Engineer: The starting design is an antibody Fv against the acyl carrier protein of Falseniella ignava.

Target: MNENSETYTVVRDMIVERFGVEEEKVAPSMTFDDLGADSLDVVELVMDIEDRFDIQFDDDRIGELNNIADAIDYIEELKGA

Starting design: VH: QVQLVQSGAEVKKPGSSVKVSCKASGGTLKYGRVSWVRQAPGQGLEWMGWISFDYGRTNYAQKFQGRVIITADESSNTAYMELNSLKSEDTAVYYCAKGGTRRSGGRYTFGPRYLAIWGQGTMVTVSS VL: DIVLTQTPLSLPVSLGDQASISCRSSQSGSELRARFLRHWYLQKPGQSPKLLIYKVSNKTSGVPDRFSGSGSGTDFTLKISRVEAEDLGVYFCSQYQSSRGHTFGAGTKLELK

Co-folded model of the target and the binder:
Amino acid sequence: MNENSETYTVVRDMIVERFGVEEEKVAPSMTFDDLGADSLDVVELVMDIEDRFDIQFDDDRIGELNNIADAIDYIEELKGA
Amino acid sequence: QVQLVQSGAEVKKPGSSVKVSCKASGGTLKYGRVSWVRQAPGQGLEWMGWISFDYGRTNYAQKFQGRVIITADESSNTAYMELNSLKSEDTAVYYCAKGGTRRSGGRYTFGPRYLAIWGQGTMVTVSS
Amino acid sequence: DIVLTQTPLSLPVSLGDQASISCRSSQSGSELRARFLRHWYLQKPGQSPKLLIYKVSNKTSGVPDRFSGSGSGTDFTLKISRVEAEDLGVYFCSQYQSSRGHTFGAGTKLELK
């Protein structure tokens, strides 16, 4: 996962805005628990991502996302499809 | 909180165009979306499209594709909706509406997928 | 595309009555997402629509306790336990869908008998 990627930058900014964390503290290995996000927060974040990138996550894959890197990798997978 | 104020009523002839403005005060339109929704006299609500200020991304309802242009000017905190090739059935009240208001502590008060704040509406009458 | 079928279209009541308005989505879709996408708006006479309930069951600030929302499957419902005069108007259900935007039901006019 590339921290300088366009996808990472967009998702990081979404996380900063939604959760109020400092940009410098957001990292690919950061878990959604680290953000204080519950499962409903993750679903809403996913829907924000889907709208931004014009993609659709499989519901089964949402539950498999543990950290920001997982989300970025899946976004890139869906963009390439 | 954010308030949306729209431009005044307009009377137009068939075949012309109208451009309605929607200015925000008490907050920025920079984040989130502004939607346009219309309501013909005595009728229900019909979503026309939205714009996301961050990226200038638009999404138009299929019915209006090719006739509607939604734009935004971040510096004036204003969104616009232009409807071209007007017909008498375009007579309606046109609303701008938004969600995506930031909560204390960084979480959204209202998300981008529902319309928490509405303008006062702009009556557009199309008559020959 | 999504069609929202709203029933009834007209709901005459006496003040103090219980009222129930139903909305059925043509999209059977994801149960995980459905409650984040479905909302209710109230338009009082001469006013702009206002968000009343978002995400099926969350009341907007200032909405009285007599209002409640619920949903299951393709159906979601708005209930008013005891109708007051200020509740009169047209209620619209809505559903959001990525790439399709917002869809509204035809509206239910809550009016005095």

How does it sit?

Analyst: All structures and effects on binding here are a prediction model's presumably reasonable guesses, not measurements. Numbering is sequential along each chain, with no antibody scheme.

The Fv faces a largely acidic, helical surface. In CDR-L1, light F36 and L32 cover a hydrophobic patch around target L40, V43 and M47. Basic side chains meet the surrounding carboxylates: light R33 pairs with target E50 and D59, light K55 with target E44, heavy R33 with target D51, and heavy R113 with target D48 and D51.

Engineer: The first round is light Y96R in CDR-L3, where the tyrosine rests against target D51 and hydrogen-bonds to it. Is that predicted to be affinity-enhancing, affinity-reducing or affinity-neutral?

Analyst: Affinity-neutral, as modelled. Arginine forms a salt bridge with target D51, while light S98 loses its hydrogen bond there. One polar arrangement seems to replace another, and the start remains the running best.

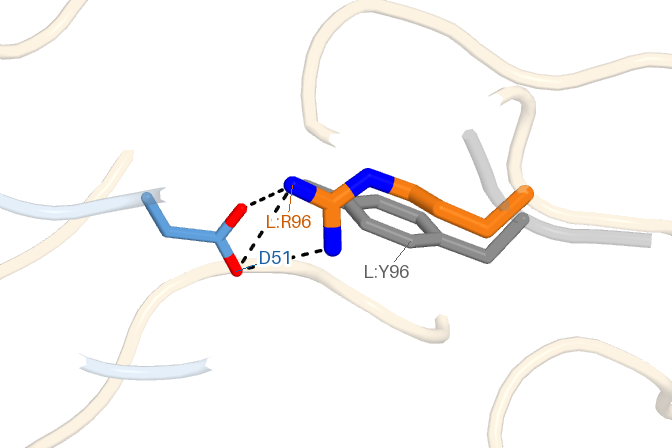
Light Y96R beside target D51, with the old side chain gray, the new one orange and the target's residues blue. These views use one predicted model apiece and draw its polar contacts as dashes; the description keeps to bonds found in a majority of the models.

Engineer: Besides its salt bridges, light R33 touches target M47 and hydrogen-bonds to the backbone of target F57. True or false: light R33Y changes binding very little.

Analyst: False; predicted binding deteriorates. No reliable pose emerges, so the new contacts are unknown. A neutral ring presumably cannot replace a positive charge between two carboxylates. Arginine stays.

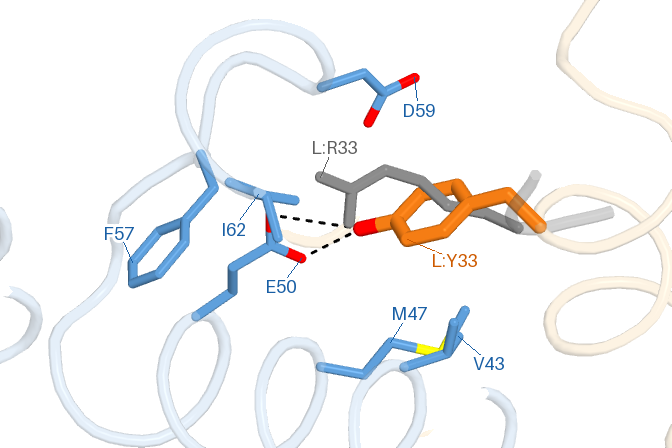
Light R33Y with target M47, E50, F57 and D59.

Engineer: Light F36 lies against target L40, V43, E44 and M47, and light Y96 against target D51. Does light F36L/Y96A bind better or worse than the running best?

Analyst: Neither; computed binding looks about equal, so the pair is dropped. Leucine keeps the ring's partners, alanine loses target D51, and the pose shifts. The swaps could each be harmless or could offset each other.

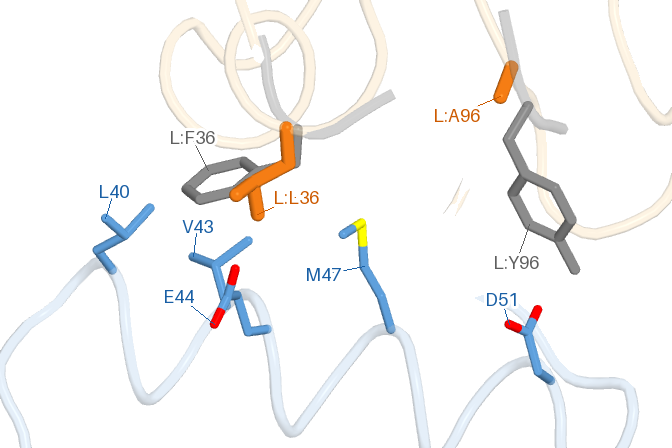
Light F36L/Y96A with target L40, V43, E44, M47 and D51.

Engineer: In CDR-H3, heavy Y108 touches target E17 and R18, hydrogen-bonding to the former. Heavy R113 has its salt bridges, touches target M47 and sits near the like-charged target R18. Tell me if heavy Y108R/R113K compromises binding.

Analyst: No, modelled binding is intact, though the pose moves. The new arginine only grazes the tyrosine's partners. Lysine keeps the bridges to target D48 and D51, suggesting that either positive side chain can serve there. Neither swap is kept.

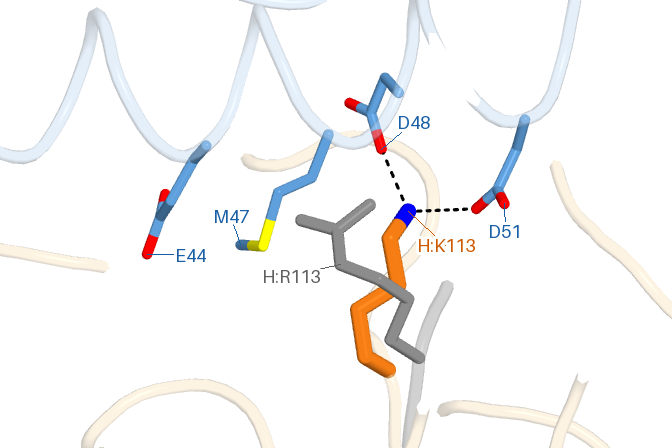
Heavy R113K with target E44, M47, D48 and D51.

Engineer: Light G29 in CDR-L1 has no lasting contact with the target. What does light G29F do to binding?

Analyst: Nothing notable; predicted binding holds steady. Phenylalanine finds no stable partner either, so its hydrophobic surface probably goes unused. Glycine stays.

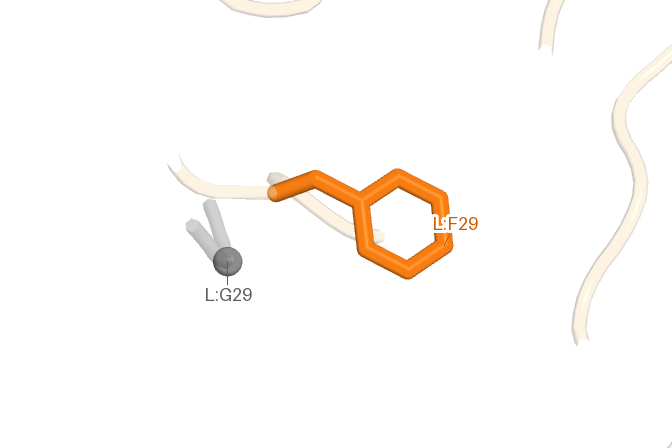
Light G29F, with no target residue close enough to draw.

Engineer: Light R33W replaces the arginine bridging target E50 and D59. Would you expect it to destabilise the complex?

Analyst: Yes, the complex is likely destabilised, and the swap is discarded. Its pose is too uncertain to read. With both tyrosine and tryptophan falling short, this site appears to need arginine's charge and hydrogen bonding more than bulk.

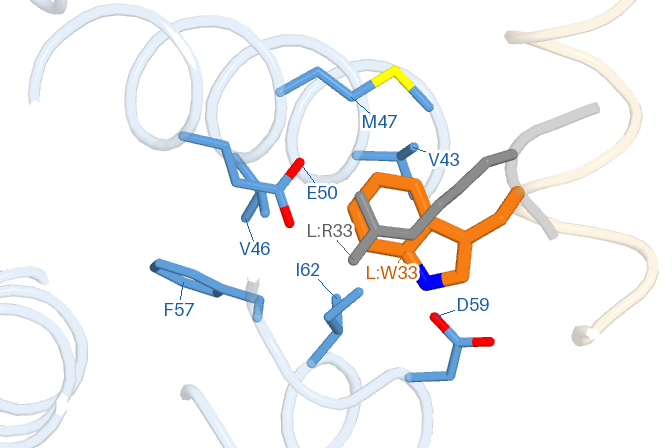
Light R33W with target M47, E50, F57 and D59.

Engineer: Heavy R102 in CDR-H3 leans on target E17. How would you categorise the charge reversal heavy R102E?

Analyst: Affinity-neutral in the prediction, and not retained. Glutamate makes no consistent contact. The arginine has no salt bridge to lose, which may explain why its charge is dispensable.

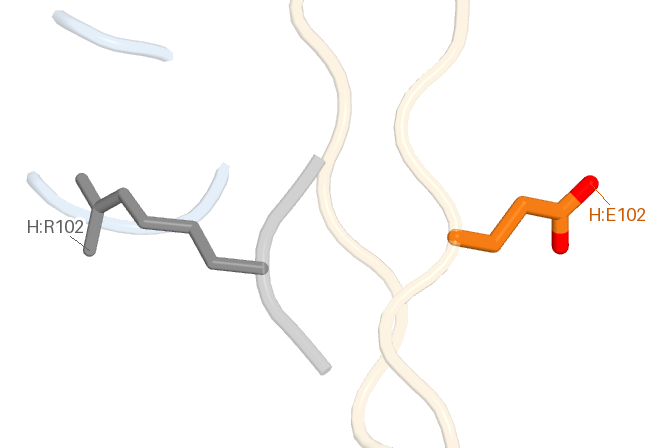
Heavy R102E, with the old binder laid onto the new pose and no target residue near enough to draw.

Engineer: This round is light F36L alone, replacing the ring on target L40, V43, E44 and M47. True or false: binding changes very little.

Analyst: False; predicted binding improves, and this becomes the running best. Leucine keeps those partners, light L32 reaches target L40, and heavy W50 meets target D51, although some polar contacts go. The smaller side chain may let its neighbours settle closer. The result also suggests that light Y96A cancels this benefit in the earlier pair.

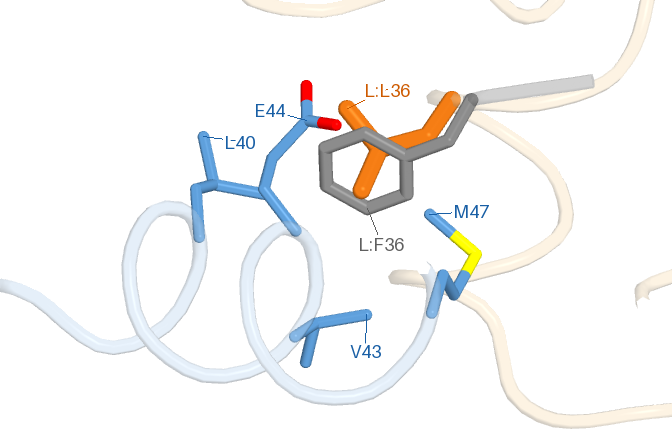
Light F36L with target L40, V43, E44 and M47.

Engineer: Heavy Y108 now only brushes target E17, while light R33 still bridges target E50 and D59. Does heavy Y108V/light R33Y leave binding better or worse?

Analyst: Far worse, by prediction, with no dependable pose, so both are dropped. Losing the arginine's bridges is a plausible cause, given light R33Y alone. The valine's share is unclear, since the background also differs.

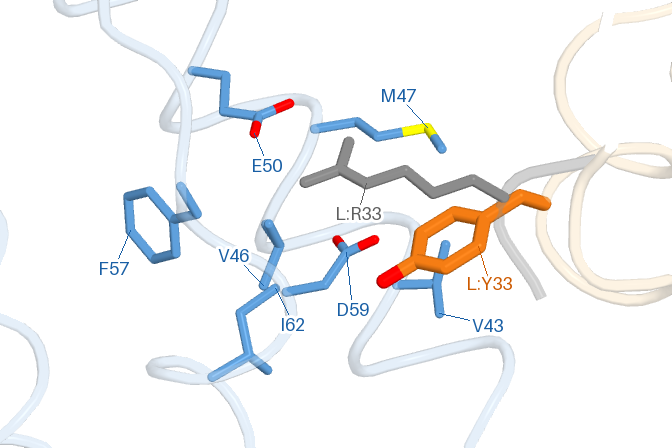
Light R33Y with target V43, M47, E50, F57 and D59.

Engineer: Heavy F110 in CDR-H3 skims target R18. Light S99 in CDR-L3 hydrogen-bonds to target D54 and, through its backbone, to target D51. Tell me if heavy F110S/light S99P compromises binding.

Analyst: It doesn't; it strengthens modelled binding, and both swaps join the running best. Proline nestles against target D54 and I55, the new serine just reaches target D48, and heavy R113 regains a salt bridge to target D51. Proline may stiffen its loop, and serine may suit the acidic surface better than a ring, but neither can be credited alone.

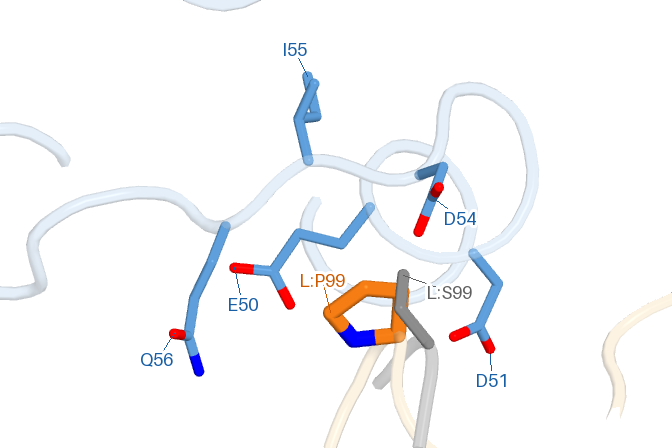
Light S99P with target E50, D51, D54, I55 and Q56.

Engineer: Light L37 in CDR-L1 now rests on target M47. What does light L37T do?

Analyst: It strengthens predicted binding and is carried forward. Threonine still touches target M47. Heavy S110 gains a hydrogen bond to target D48, and light S98 switches its hydrogen bond from target D51 to E50. The benefit may be indirect, with a smaller side chain letting nearby loops adjust.

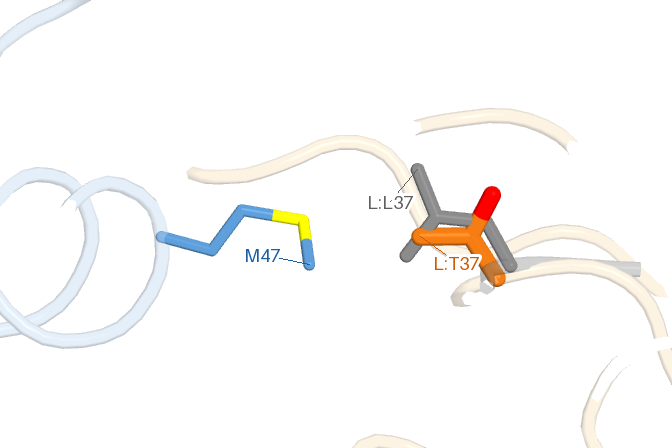
Light L37T with target M47.

Engineer: Light R35 in CDR-L1 lies on target L40, and light R100 in CDR-L3 has no regular target partner. Would you expect light R35Y/R100H to destabilise the complex?

Analyst: Yes, likely by a large margin, so both arginines stay. Tyrosine still touches target L40 and histidine finds no partner, but heavy R57 loses its salt bridge to target D54. Removing positive charge may weaken attraction to this acidic target. Contacts at the swapped positions don't explain the loss, and neither swap can be singled out.

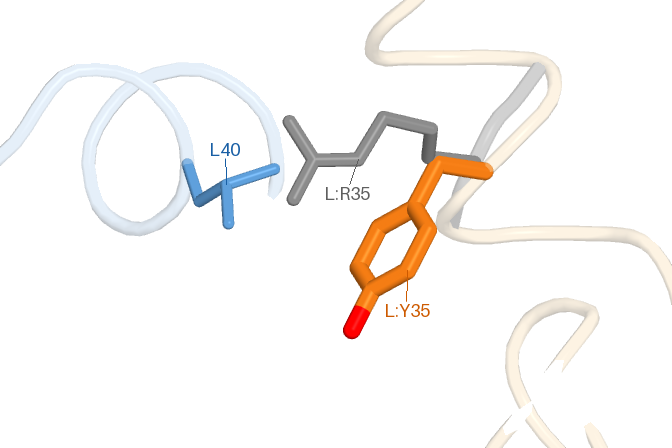
Light R35Y with target L40.

Engineer: Heavy S104 in CDR-H3 hardly reaches target E17. Which category fits heavy S104L?

Analyst: Affinity-neutral, as computed, so serine stays. Leucine has no lasting contact, probably because it lies too far out to be buried. Heavy S110 loses its hydrogen bond to target D48 at no evident cost.

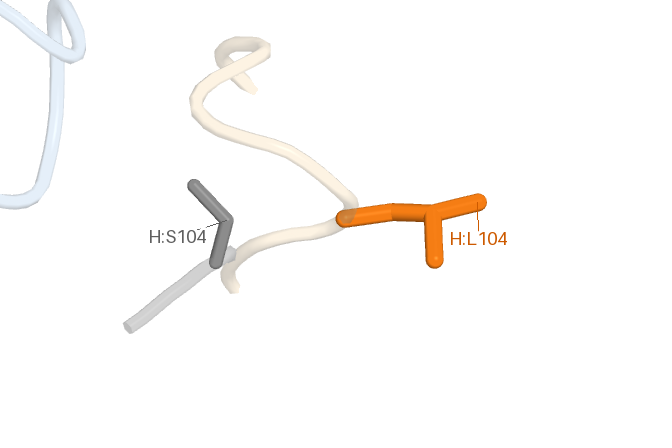
Heavy S104L, with the old binder laid onto the new pose and no target residue within drawing range.

Engineer: Light S98 in CDR-L3 fits against target M47 and E50, hydrogen-bonding to the latter and, by its backbone, to target Q56. True or false: light S98N makes little difference.

Analyst: False; modelled binding deteriorates, and serine is retained. Asparagine still touches target E50 but loses the other interactions, and heavy W50 comes off target D51. Although also polar, the amide seems too large for this snug site.

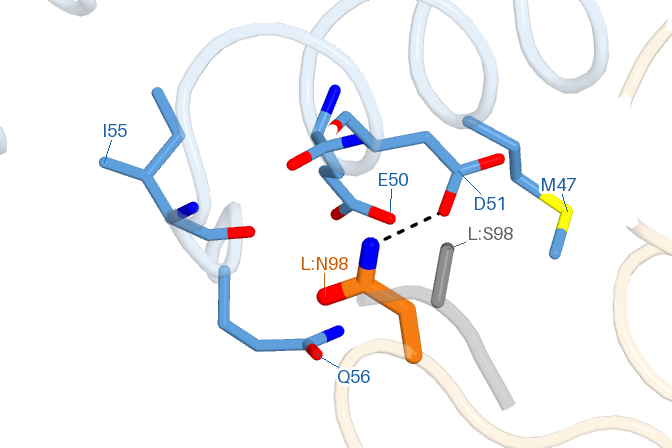
Light S98N with target M47, E50, D51, I55 and Q56.

Engineer: Light L32 covers target S39, L40 and V43. Is light L32F better or worse than the running best?

Analyst: Neither; predicted binding looks about equal. Phenylalanine covers the same residues, so this part of the patch apparently accepts either hydrophobic shape without rewarding extra size. Leucine stays.

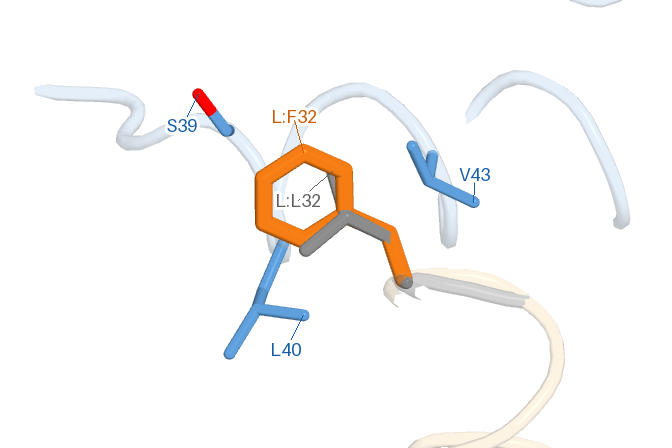
Light L32F with target S39, L40 and V43.

Engineer: Heavy T109 in CDR-H3 touches target E17, and light Y96 still lies against target D51 with a hydrogen bond. Does heavy T109N/light Y96T compromise binding?

Analyst: Yes, computed binding is compromised, and the pair is dropped. Asparagine keeps the contact with target E17, but the new threonine loses target D51. Neither swap is isolated, though a need for reach at light 96 would fit arginine being tolerated and alanine apparently carrying a cost.

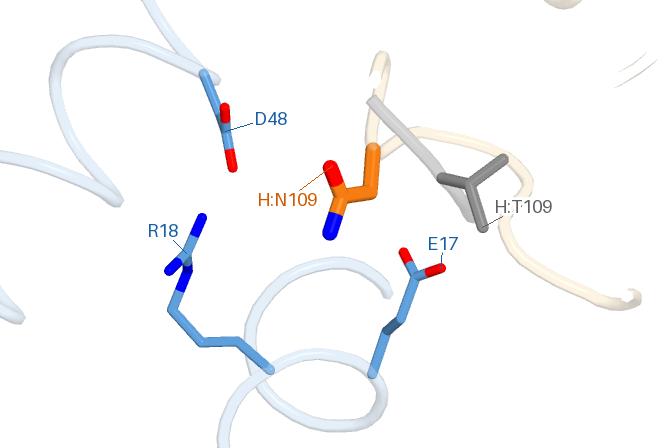
Heavy T109N with target E17, R18 and D48.

Engineer: Heavy S104E replaces the serine that grazes target E17. Would you expect that to destabilise the complex?

Analyst: No, stability likely stays the same, and the running best stands. Glutamate makes no steady contact, and heavy S110 again lets go of target D48. Tolerance of both leucine and glutamate suggests a peripheral position.

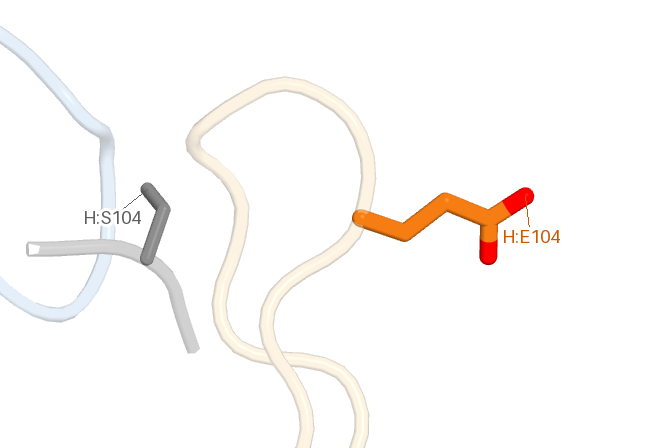
Heavy S104E, with the old binder laid onto the new pose and no target residue close enough to show.

Engineer: Which design comes out best overall?

Analyst: The one carrying heavy F110S and light F36L/L37T/S99P. It is predicted to bind far better than the start, and its interface is modelled with confidence.

Final design: VH: QVQLVQSGAEVKKPGSSVKVSCKASGGTLKYGRVSWVRQAPGQGLEWMGWISFDYGRTNYAQKFQGRVIITADESSNTAYMELNSLKSEDTAVYYCAKGGTRRSGGRYTSGPRYLAIWGQGTMVTVSS VL: DIVLTQTPLSLPVSLGDQASISCRSSQSGSELRARLTRHWYLQKPGQSPKLLIYKVSNKTSGVPDRFSGSGSGTDFTLKISRVEAEDLGVYFCSQYQSPRGHTFGAGTKLELK

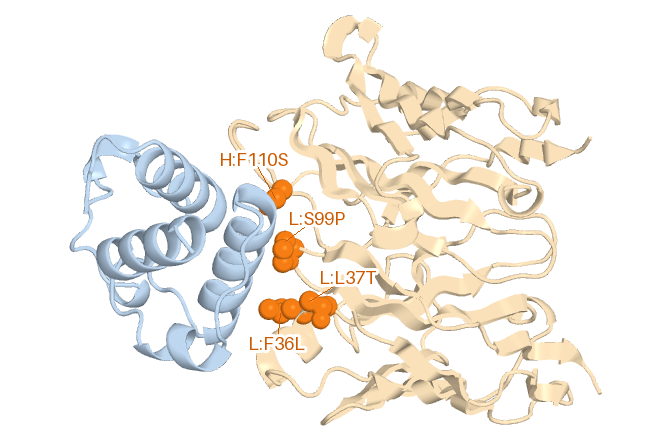
The whole final complex, with the target pale blue, the binder pale orange and side chains that differ from the start as orange spheres.

Engineer: So what does this target want from a binder?

Analyst: The predictions favor compact packing on target L40, V43 and M47, surrounded by positive charge. On that patch they prefer leucine to phenylalanine at light 36 and threonine to leucine at light 37, while light 32 takes leucine or phenylalanine.

Among the charges, light R33 has the clearest support, bridging target E50 and D59. Light K55 and heavy R33, R57 and R113 pair with target E44, D48, D51 and D54 between them. In CDR-L3, the predictions favor a small serine at light 98 and, less certainly, a long hydrogen-bond donor at light 96. Light P99 and heavy S110 are favored as a pair.

They argue against aromatics at light 33, asparagine at light 98, replacing light R35 and R100 together, and probably short side chains at light 96. Swaps at the fringe, such as light 29 or heavy 102 and 104, bring little predicted change.